An aspartate projected from one helix of the target, a DUF2383 domain-containing protein from Sandaracinus amylolyticus, and met the backbone of a 66-residue minibinder where the binder's second helix began. That helix continued across a largely nonpolar surface, with the first helix alongside it. The effects described here, like the structures, came from computational prediction and may differ from real binding.

Target sequence: METNAVIALLRDLVHLDVDAIHAYDQAIKNIDVEPVRAELERFKGDHERHVTELTTAILDLGGTAPVIRRDLKGLFIEGMTALRAAMGTEQSLRAMQTNEKLTNKEYDKAAKMALPARVDELVRRNYDDERRHLEYIEDAIARRVWEQVRHA

Starting binder: NLERELRAVERIFERLEKEFEEDNESGDRHGKYFFRFILALFEQAIDALRREERRRKRRRRRRRRR

Folding the sequences together gives this model.
């Protein structure tokens, strides 16, 4: 691939990971099952690392750092006030499943492109993280972790 | 009531869609996946509210038959 096409792909992935950070922030606020919250915090950390790594790769290729827009928290908070009682661990996990399916789809597309070796290694390593995130979320849903007894 | 809450959610969806349409016209993909997450989350909340309304209706019908 030409260098400018690689830079454009990496910029798209940065935006994907930034959006995932915001999604995890909102999901974590709605989750009341502590082991699940803790794991999603770690997944959020993975996405933060991806943003740093991808941005560094863009700069190394001679591109510019992506512009990160402010989020739309104000409108989201108004909607959350109306739905507070209906928002919880189940709803957050199912929404994150939808989000992580999209993330996996985008990383799968990137991993299939003819990329320079360093970029290909980075993309594949980040894709492995995204696959692990989706697998955990799907398992947590299948096990219905929001219905389990809290302790012995 | 539940119908009022559902209409409020629909209004929020419309406002969020309008905000993301304005962002997309700038030619960058800012917030696209976060907007999809918000939609998915609200859909799950709506489904939970609809399940609760069906439970209430079943309880009312059982009381009237007694």
């Amino acid at each position: 691939m030409e260098t400018n096409a690689v830079i454009a792909l990496l910029r798209d992935l940065v935006h994907l990971d930034v959006d995932a950070i915001h999604a995890y922030d909102q999901a974590i606020k709605n989750i009341d099952v502590e082991p699940v919250r803790a794991e999603l915090e770690r997944f959020k950390g993975d996405h933060e690392r991806h943003v740093t790594e991808l941005t560094t790769a863009i700069l190394d290729l001679g591109g510019t750092a992506p512009v990160i827009r402010r989020d739309l928290k104000g409108l989201f908070i108004e909607g959350m006030t109306a739905l507070r009682a209906a928002m919880g661990t189940e709803q957050s996990l199912r929404a994150m499943q939808t989000n992580e399916k999209l993330t996996n789809k985008e990383y799968d597309k990137a991993a299939k492109m003819a990329l320079p070796a360093r970029v290909d290694e980075l993309v594949r390593r980040n894709y492995d993280d995204e696959r692990r995130h989706l697998e955990y979320i799907e398992d947590a849903i299948a096990r219905r972790v929001w219905e389990q007894v809290r302790h012995a | 009531n539940l119908e009022r809450e559902l209409r409020a959610v629909e209004r929020i969806f419309e406002r969020l869609e309008k905000e993301f349409e304005e962002d997309n016209e700038s030619g960058d993909r800012h917030g696209k996946y976060f907007f999809r997450f918000i939609l998915a989350l609200f859909e799950q909340a709506i489904d939970a509210l609809r399940r609760e309304e069906r439970r209430r209706k079943r309880r009312r019908r059982r009381r009237r038959r007694r």

The aspartate was target D19, hydrogen-bonded to the backbone of binder K32, Y33 and F34. Each round tested a substitution in the working design, the best sequence up to that point.

Round 1 made F37->A in the second helix, where the phenylalanine lay against target A23, A95, M96 and N99. Predicted affinity fell. The variant could not be placed on the target with confidence, suggesting that the ring filled a space between target helices that a methyl group could not.

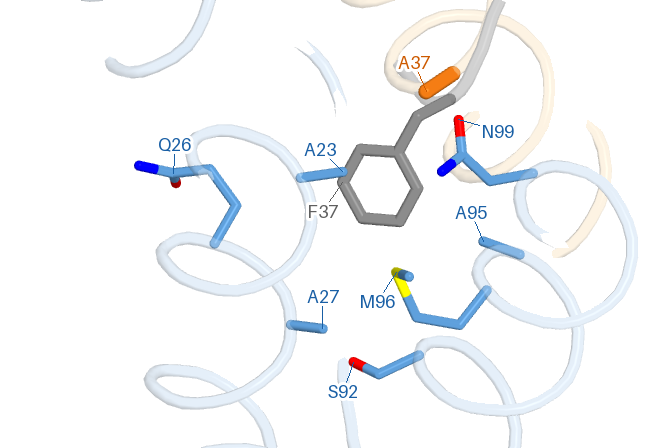
F37->A, laid onto the earlier pose, near target A23, A95, M96 and N99, with the old side chain gray, the new one orange and target residues blue. Only one of the repeated predictions is pictured each time, with dashes for its possible hydrogen bonds; some don't hold up in repeat predictions, and the text doesn't count them.

Round 2 tried V9->A in the first helix, at a valine resting on target L83. Computed binding went up sharply, and the variant became the working design. Alanine still touched L83, and binder A45 gained target A86, although a few contacts elsewhere disappeared. Trimming the branched side chain may have let the helices settle more comfortably against this patch.

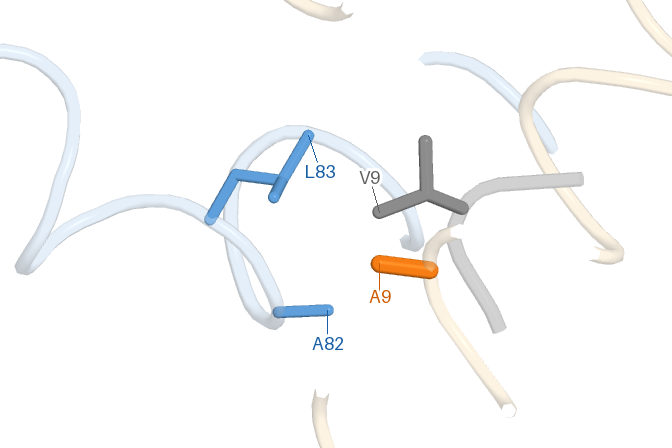
V9->A beside target A82 and L83.

Round 3 turned to the binder's loop with H30->N. The histidine only grazed target H15, V67 and R69. The substitution was predicted to impair binding. Asparagine hydrogen-bonded to the backbone of V67 and R69, but binder A9 and I12 lost contacts around target G79 and L83. The local gain may have come at the expense of the first helix's fit.

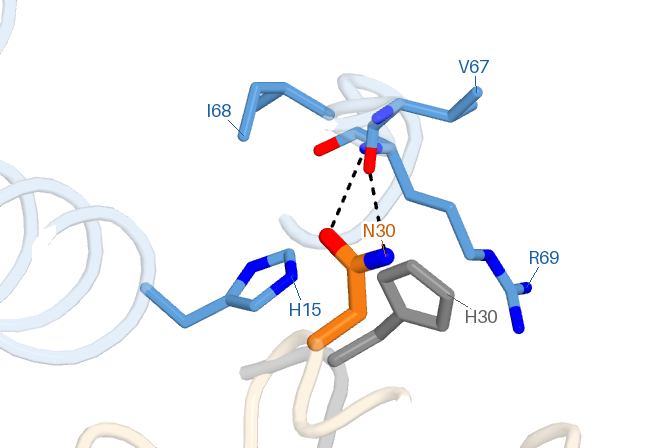
H30->N near target H15, V67 and R69.

In round 4, Y33->F removed the hydroxyl from a ring that touched target L16, D19 and E106. Predicted affinity fell steeply. Phenylalanine kept those neighbors and the backbone bond to D19, and added target L102, so its contacts did not explain the drop. The hydroxyl may have suited the acidic surroundings of E106, though no hydrogen bond from it was identified.

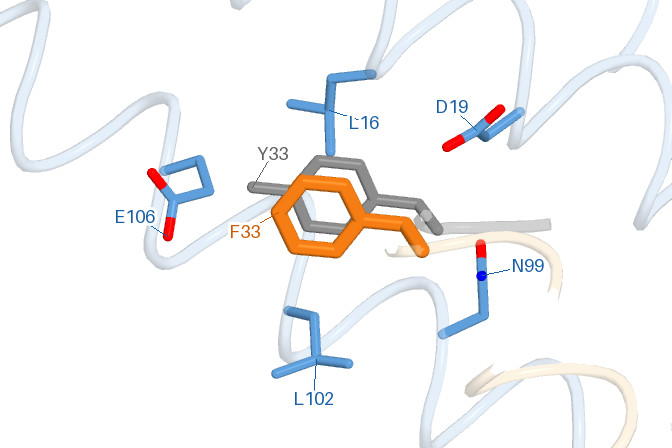
Y33->F among target L16, D19, L102 and E106.

Next door, round 5 tested F34->M. This phenylalanine contacted target D19, H22, A23, R70, L72 and F76. Computed binding went down a long way, and no reliable bound arrangement emerged. Methionine is also hydrophobic, but its flexible chain probably could not replace a flat, rigid ring between the target's helix and loop.

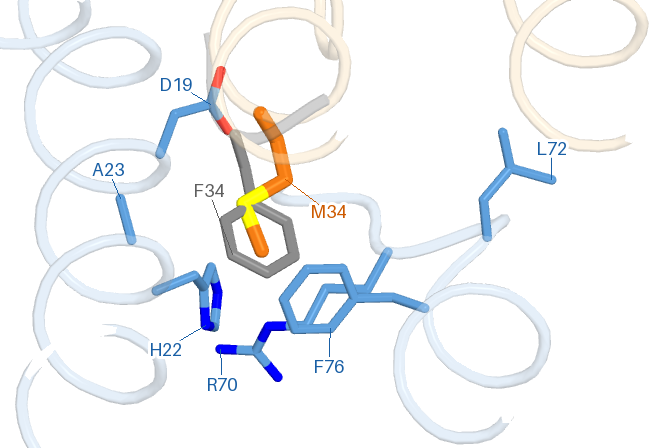
F34->M with target D19, H22, A23, L72 and F76.

Round 6 introduced L41->Y midway along the second helix, where leucine met target M87, Q91 and A95. Predicted affinity fell. Tyrosine reached across to hydrogen-bond with the backbone of target A23 and A27, while the binder shifted and its A9 lost target L83. The larger side chain seemed to find room only by displacing the binder.

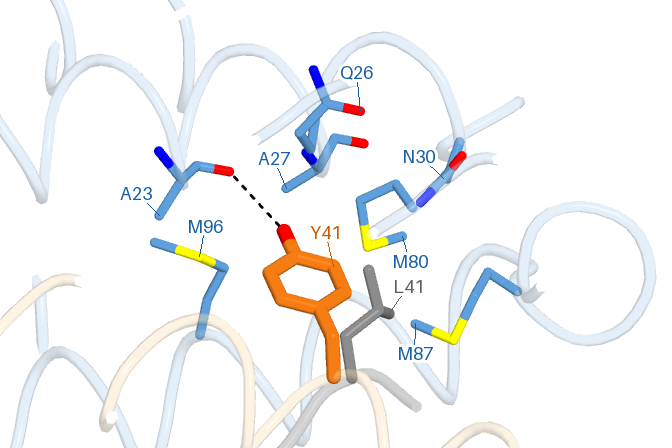
L41->Y near target A23, A27, M80 and M87.

Round 7 returned to the ring lying between target H22 and L72, with F34->Y. This was predicted to improve binding, and it joined A9 in the working design. Tyrosine kept target D19, H22, A23 and L72 as neighbors but lost R70, F76 and the backbone bond to D19. Far away, binder E5 gained contact with target M80 and hydrogen bonds to the backbone of T81 and A82. The benefit may have come from this reseating, with an aromatic ring preserved, since the new hydroxyl had no evident bonding partner.

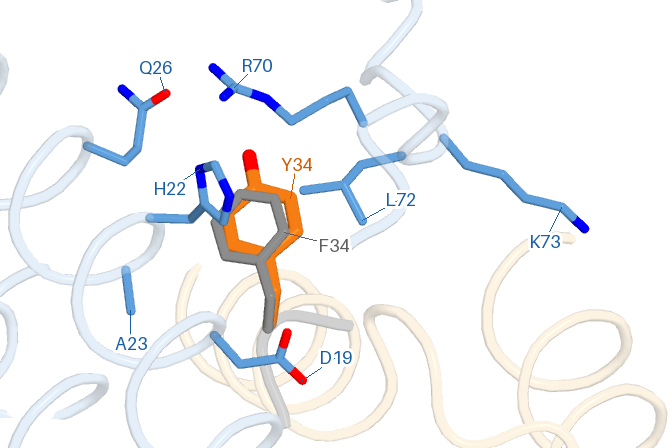
F34->Y beside target D19, H22, A23 and L72.

Round 8 tested H30->N on this new background, in which the histidine lay against target R69. Computed binding dropped sharply. Asparagine touched target H15 as well as R69, but the binder moved and its E5 lost the bonds to target T81 and A82. As in round 3, a loop substitution appeared to unsettle the distant first helix.

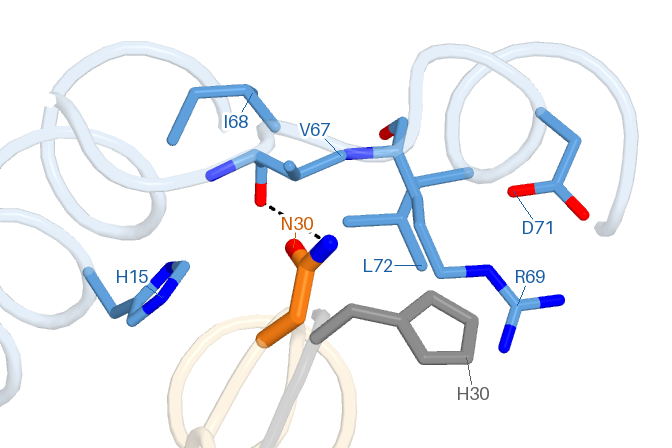
H30->N with target H15, V67, R69 and L72.

In round 9, F35->L replaced a ring near the start of the second helix that leaned on target K73. Predicted affinity declined. Leucine held no lasting contact with the target, probably because it lacked the reach and broad face needed to lie along the lysine.

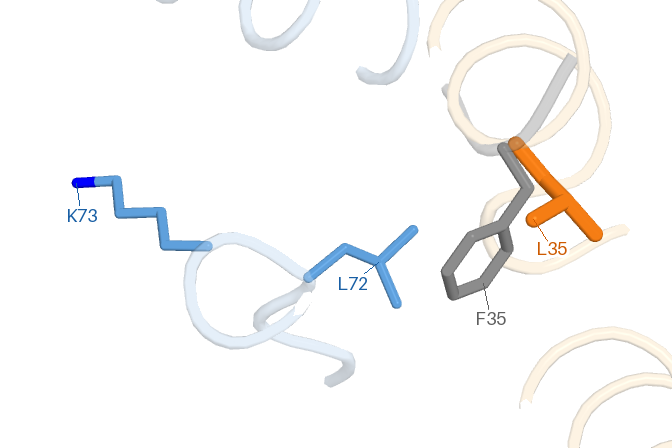
F35->L near target L72 and K73.

Round 10 made A45->S, at a second-helix alanine tucked against target A86 and M87. Computed binding went down, even though serine kept the same neighbors. A likely cost was placing a hydroxyl in a nonpolar spot without a hydrogen-bond partner; serine also favors helices less than alanine does.

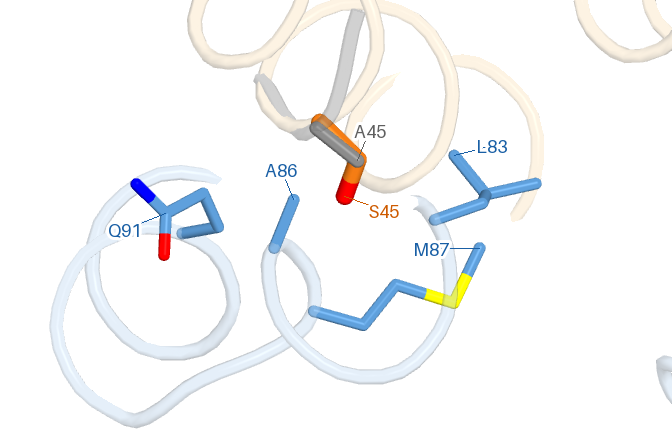
A45->S beside target A86 and M87.

Round 11 enlarged the first helix's contact with target L83 through A9->L. The substitution was predicted to impair binding. Leucine added target G79 and A82, but binder E5 lost its hold on target M80, T81 and A82. Together with the earlier valine, this suggested that bulk here interfered with how the helix sat.

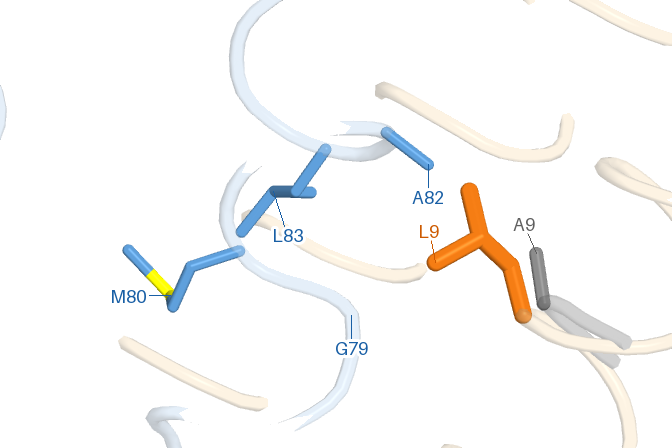
A9->L against target G79, A82 and L83.

Round 12 applied F42->V to a second-helix ring touching target L75, I77, L83 and M87. Predicted affinity was essentially unchanged, and the working design kept phenylalanine. Of those neighbors, valine retained only L75. The ring's other contacts apparently contributed little overall, a reminder that a well-surrounded residue need not be an essential one.

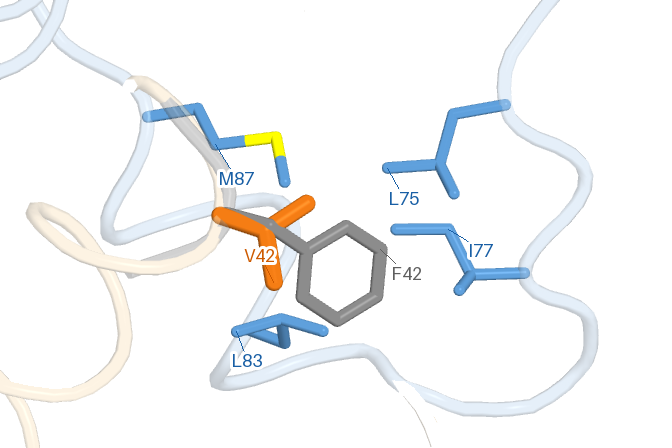
F42->V among target L75, I77, L83 and M87.

Round 13 examined E5->I. This first-helix glutamate touched target M80 and A82 and hydrogen-bonded to the backbone of T81, A82 and L83. Computed binding went down substantially. Isoleucine kept only the contact with A82, and a new salt bridge from binder R51 to target E90 did not compensate. Backbone NH groups are exposed at the start of a helix, so the carboxylate had probably capped this target helix in a way no hydrocarbon could.

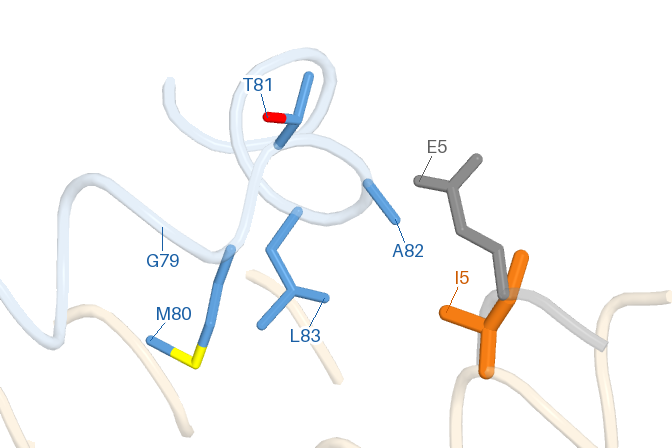
E5->I near target M80, T81, A82 and L83.

Round 14 made L41->F at the leucine facing target M87, Q91 and A95. Predicted affinity fell. The ring spread to target A23, Q26, A27, S92 and M96, but the binder changed position and its E5 lost the capping bonds. As with tyrosine, wider contact seemed to cost the binder its overall fit.

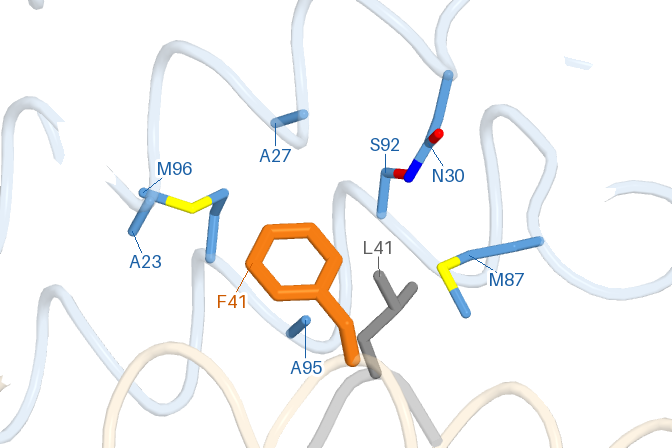
L41->F among target A23, A27, M87, A95 and M96.

In round 15, L41->I exchanged the same leucine for its isomer. A large fall in predicted affinity followed. Isoleucine kept target M87 and A95 and traded Q91 for L83, while the binder shifted and again lost the E5 bonds. Because size was unchanged, shape was the likely issue: isoleucine branches closer to the backbone.

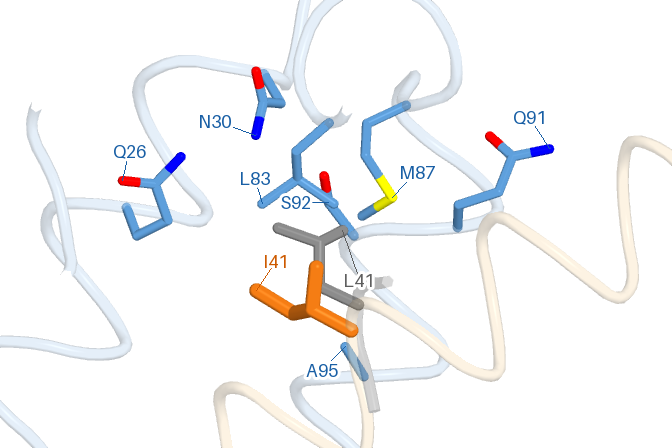
L41->I near target L83, M87, Q91 and A95.

Round 16 placed a charge at the alanine touching target L83, with A9->D. Computed binding went down. Aspartate left L83, contacted target M80 and hydrogen-bonded to the backbone of T81 and A82, while binder E5 lost those same partners. The new carboxylate apparently took over the cap instead of adding to it, and gave up a nonpolar contact in doing so.

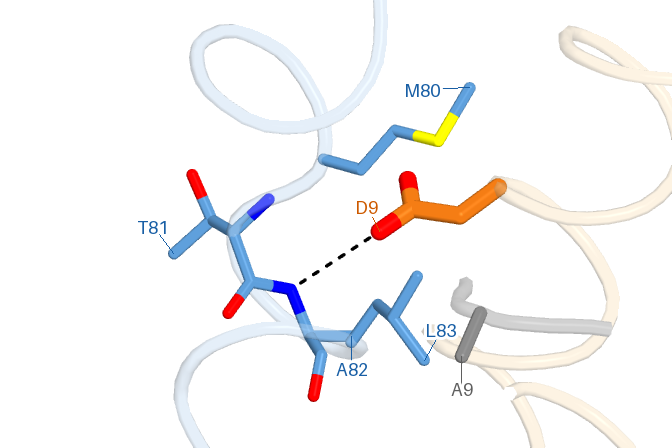
A9->D near target M80, T81, A82 and L83, with the old binder laid onto the new pose.

Round 17 tried L16->K in the binder's first helix, where leucine just brushed target L75. This was predicted to impair binding. Lysine formed a hydrogen bond to the backbone of target F76, but binder E5 lost its cap, which may have been worth more than a bond from a long, flexible side chain.

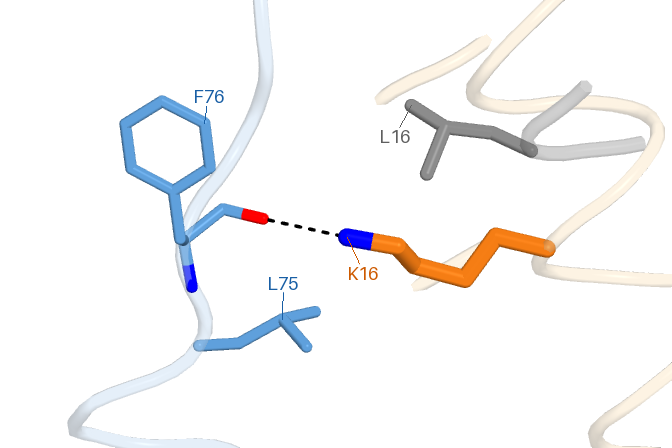
The binder's L16->K near target L75 and F76, with the old binder laid onto the new pose.

Round 18 made A48->L farther along the second helix, at an alanine in marginal contact with target A86 and Q91. Predicted affinity fell markedly. Leucine pressed against Q91, the binder moved, and its E5 bonds were lost. What looked like spare room may have been clearance that the helix needed.

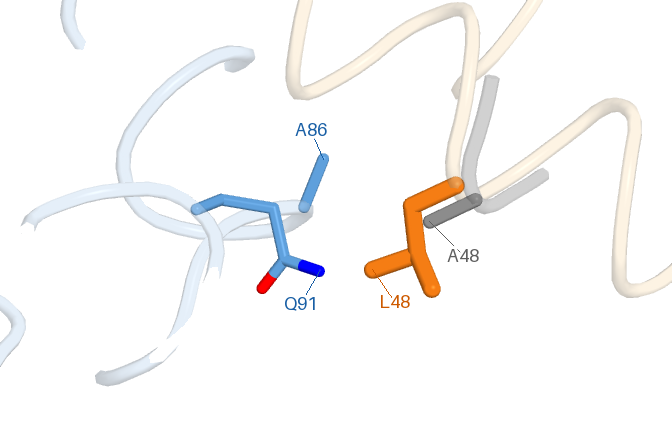
A48->L beside target A86 and Q91.

The best design overall was the one from round 7, carrying V9->A and F34->Y. Its predicted affinity was far above that of the start, and its interface was modelled with confidence.

Final binder: NLERELRAAERIFERLEKEFEEDNESGDRHGKYYFRFILALFEQAIDALRREERRRKRRRRRRRRR

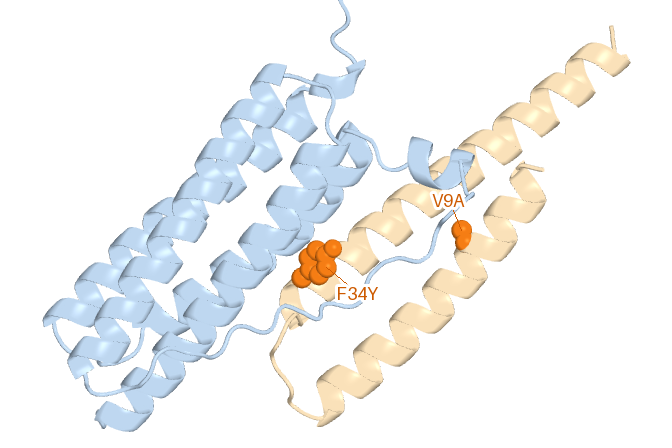
The whole final complex, with the target pale blue, the binder pale orange and the side chains that differ from the start as orange spheres.

For this target, the predictions favored a binder held at both ends of the site. At one end, the start of the second helix offered backbone hydrogen bonds to target D19 and an aromatic cluster: Y33 with its hydroxyl by target L16 and E106, Y34 between target H22 and L72, F35 on target K73, and F37 between target A23 and M96. Histidine was preferred to asparagine at binder position 30. At the other end, binder E5 supplied a carboxylate to the target backbone from T81 to L83.

Between and around these anchors, the predictions favored close fit: leucine at binder position 41 against target M87 and A95, and alanine at positions 9, 45 and 48 around target L83, A86 and Q91. Binder position 42 tolerated a smaller hydrophobic residue. The changes to avoid were removing rings from the cluster, adding bulk at 9, 41 or 48, branching near the backbone at 41, placing polar groups at 9, 16 or 45, and accepting a new local contact that cost the binder its cap on the target helix.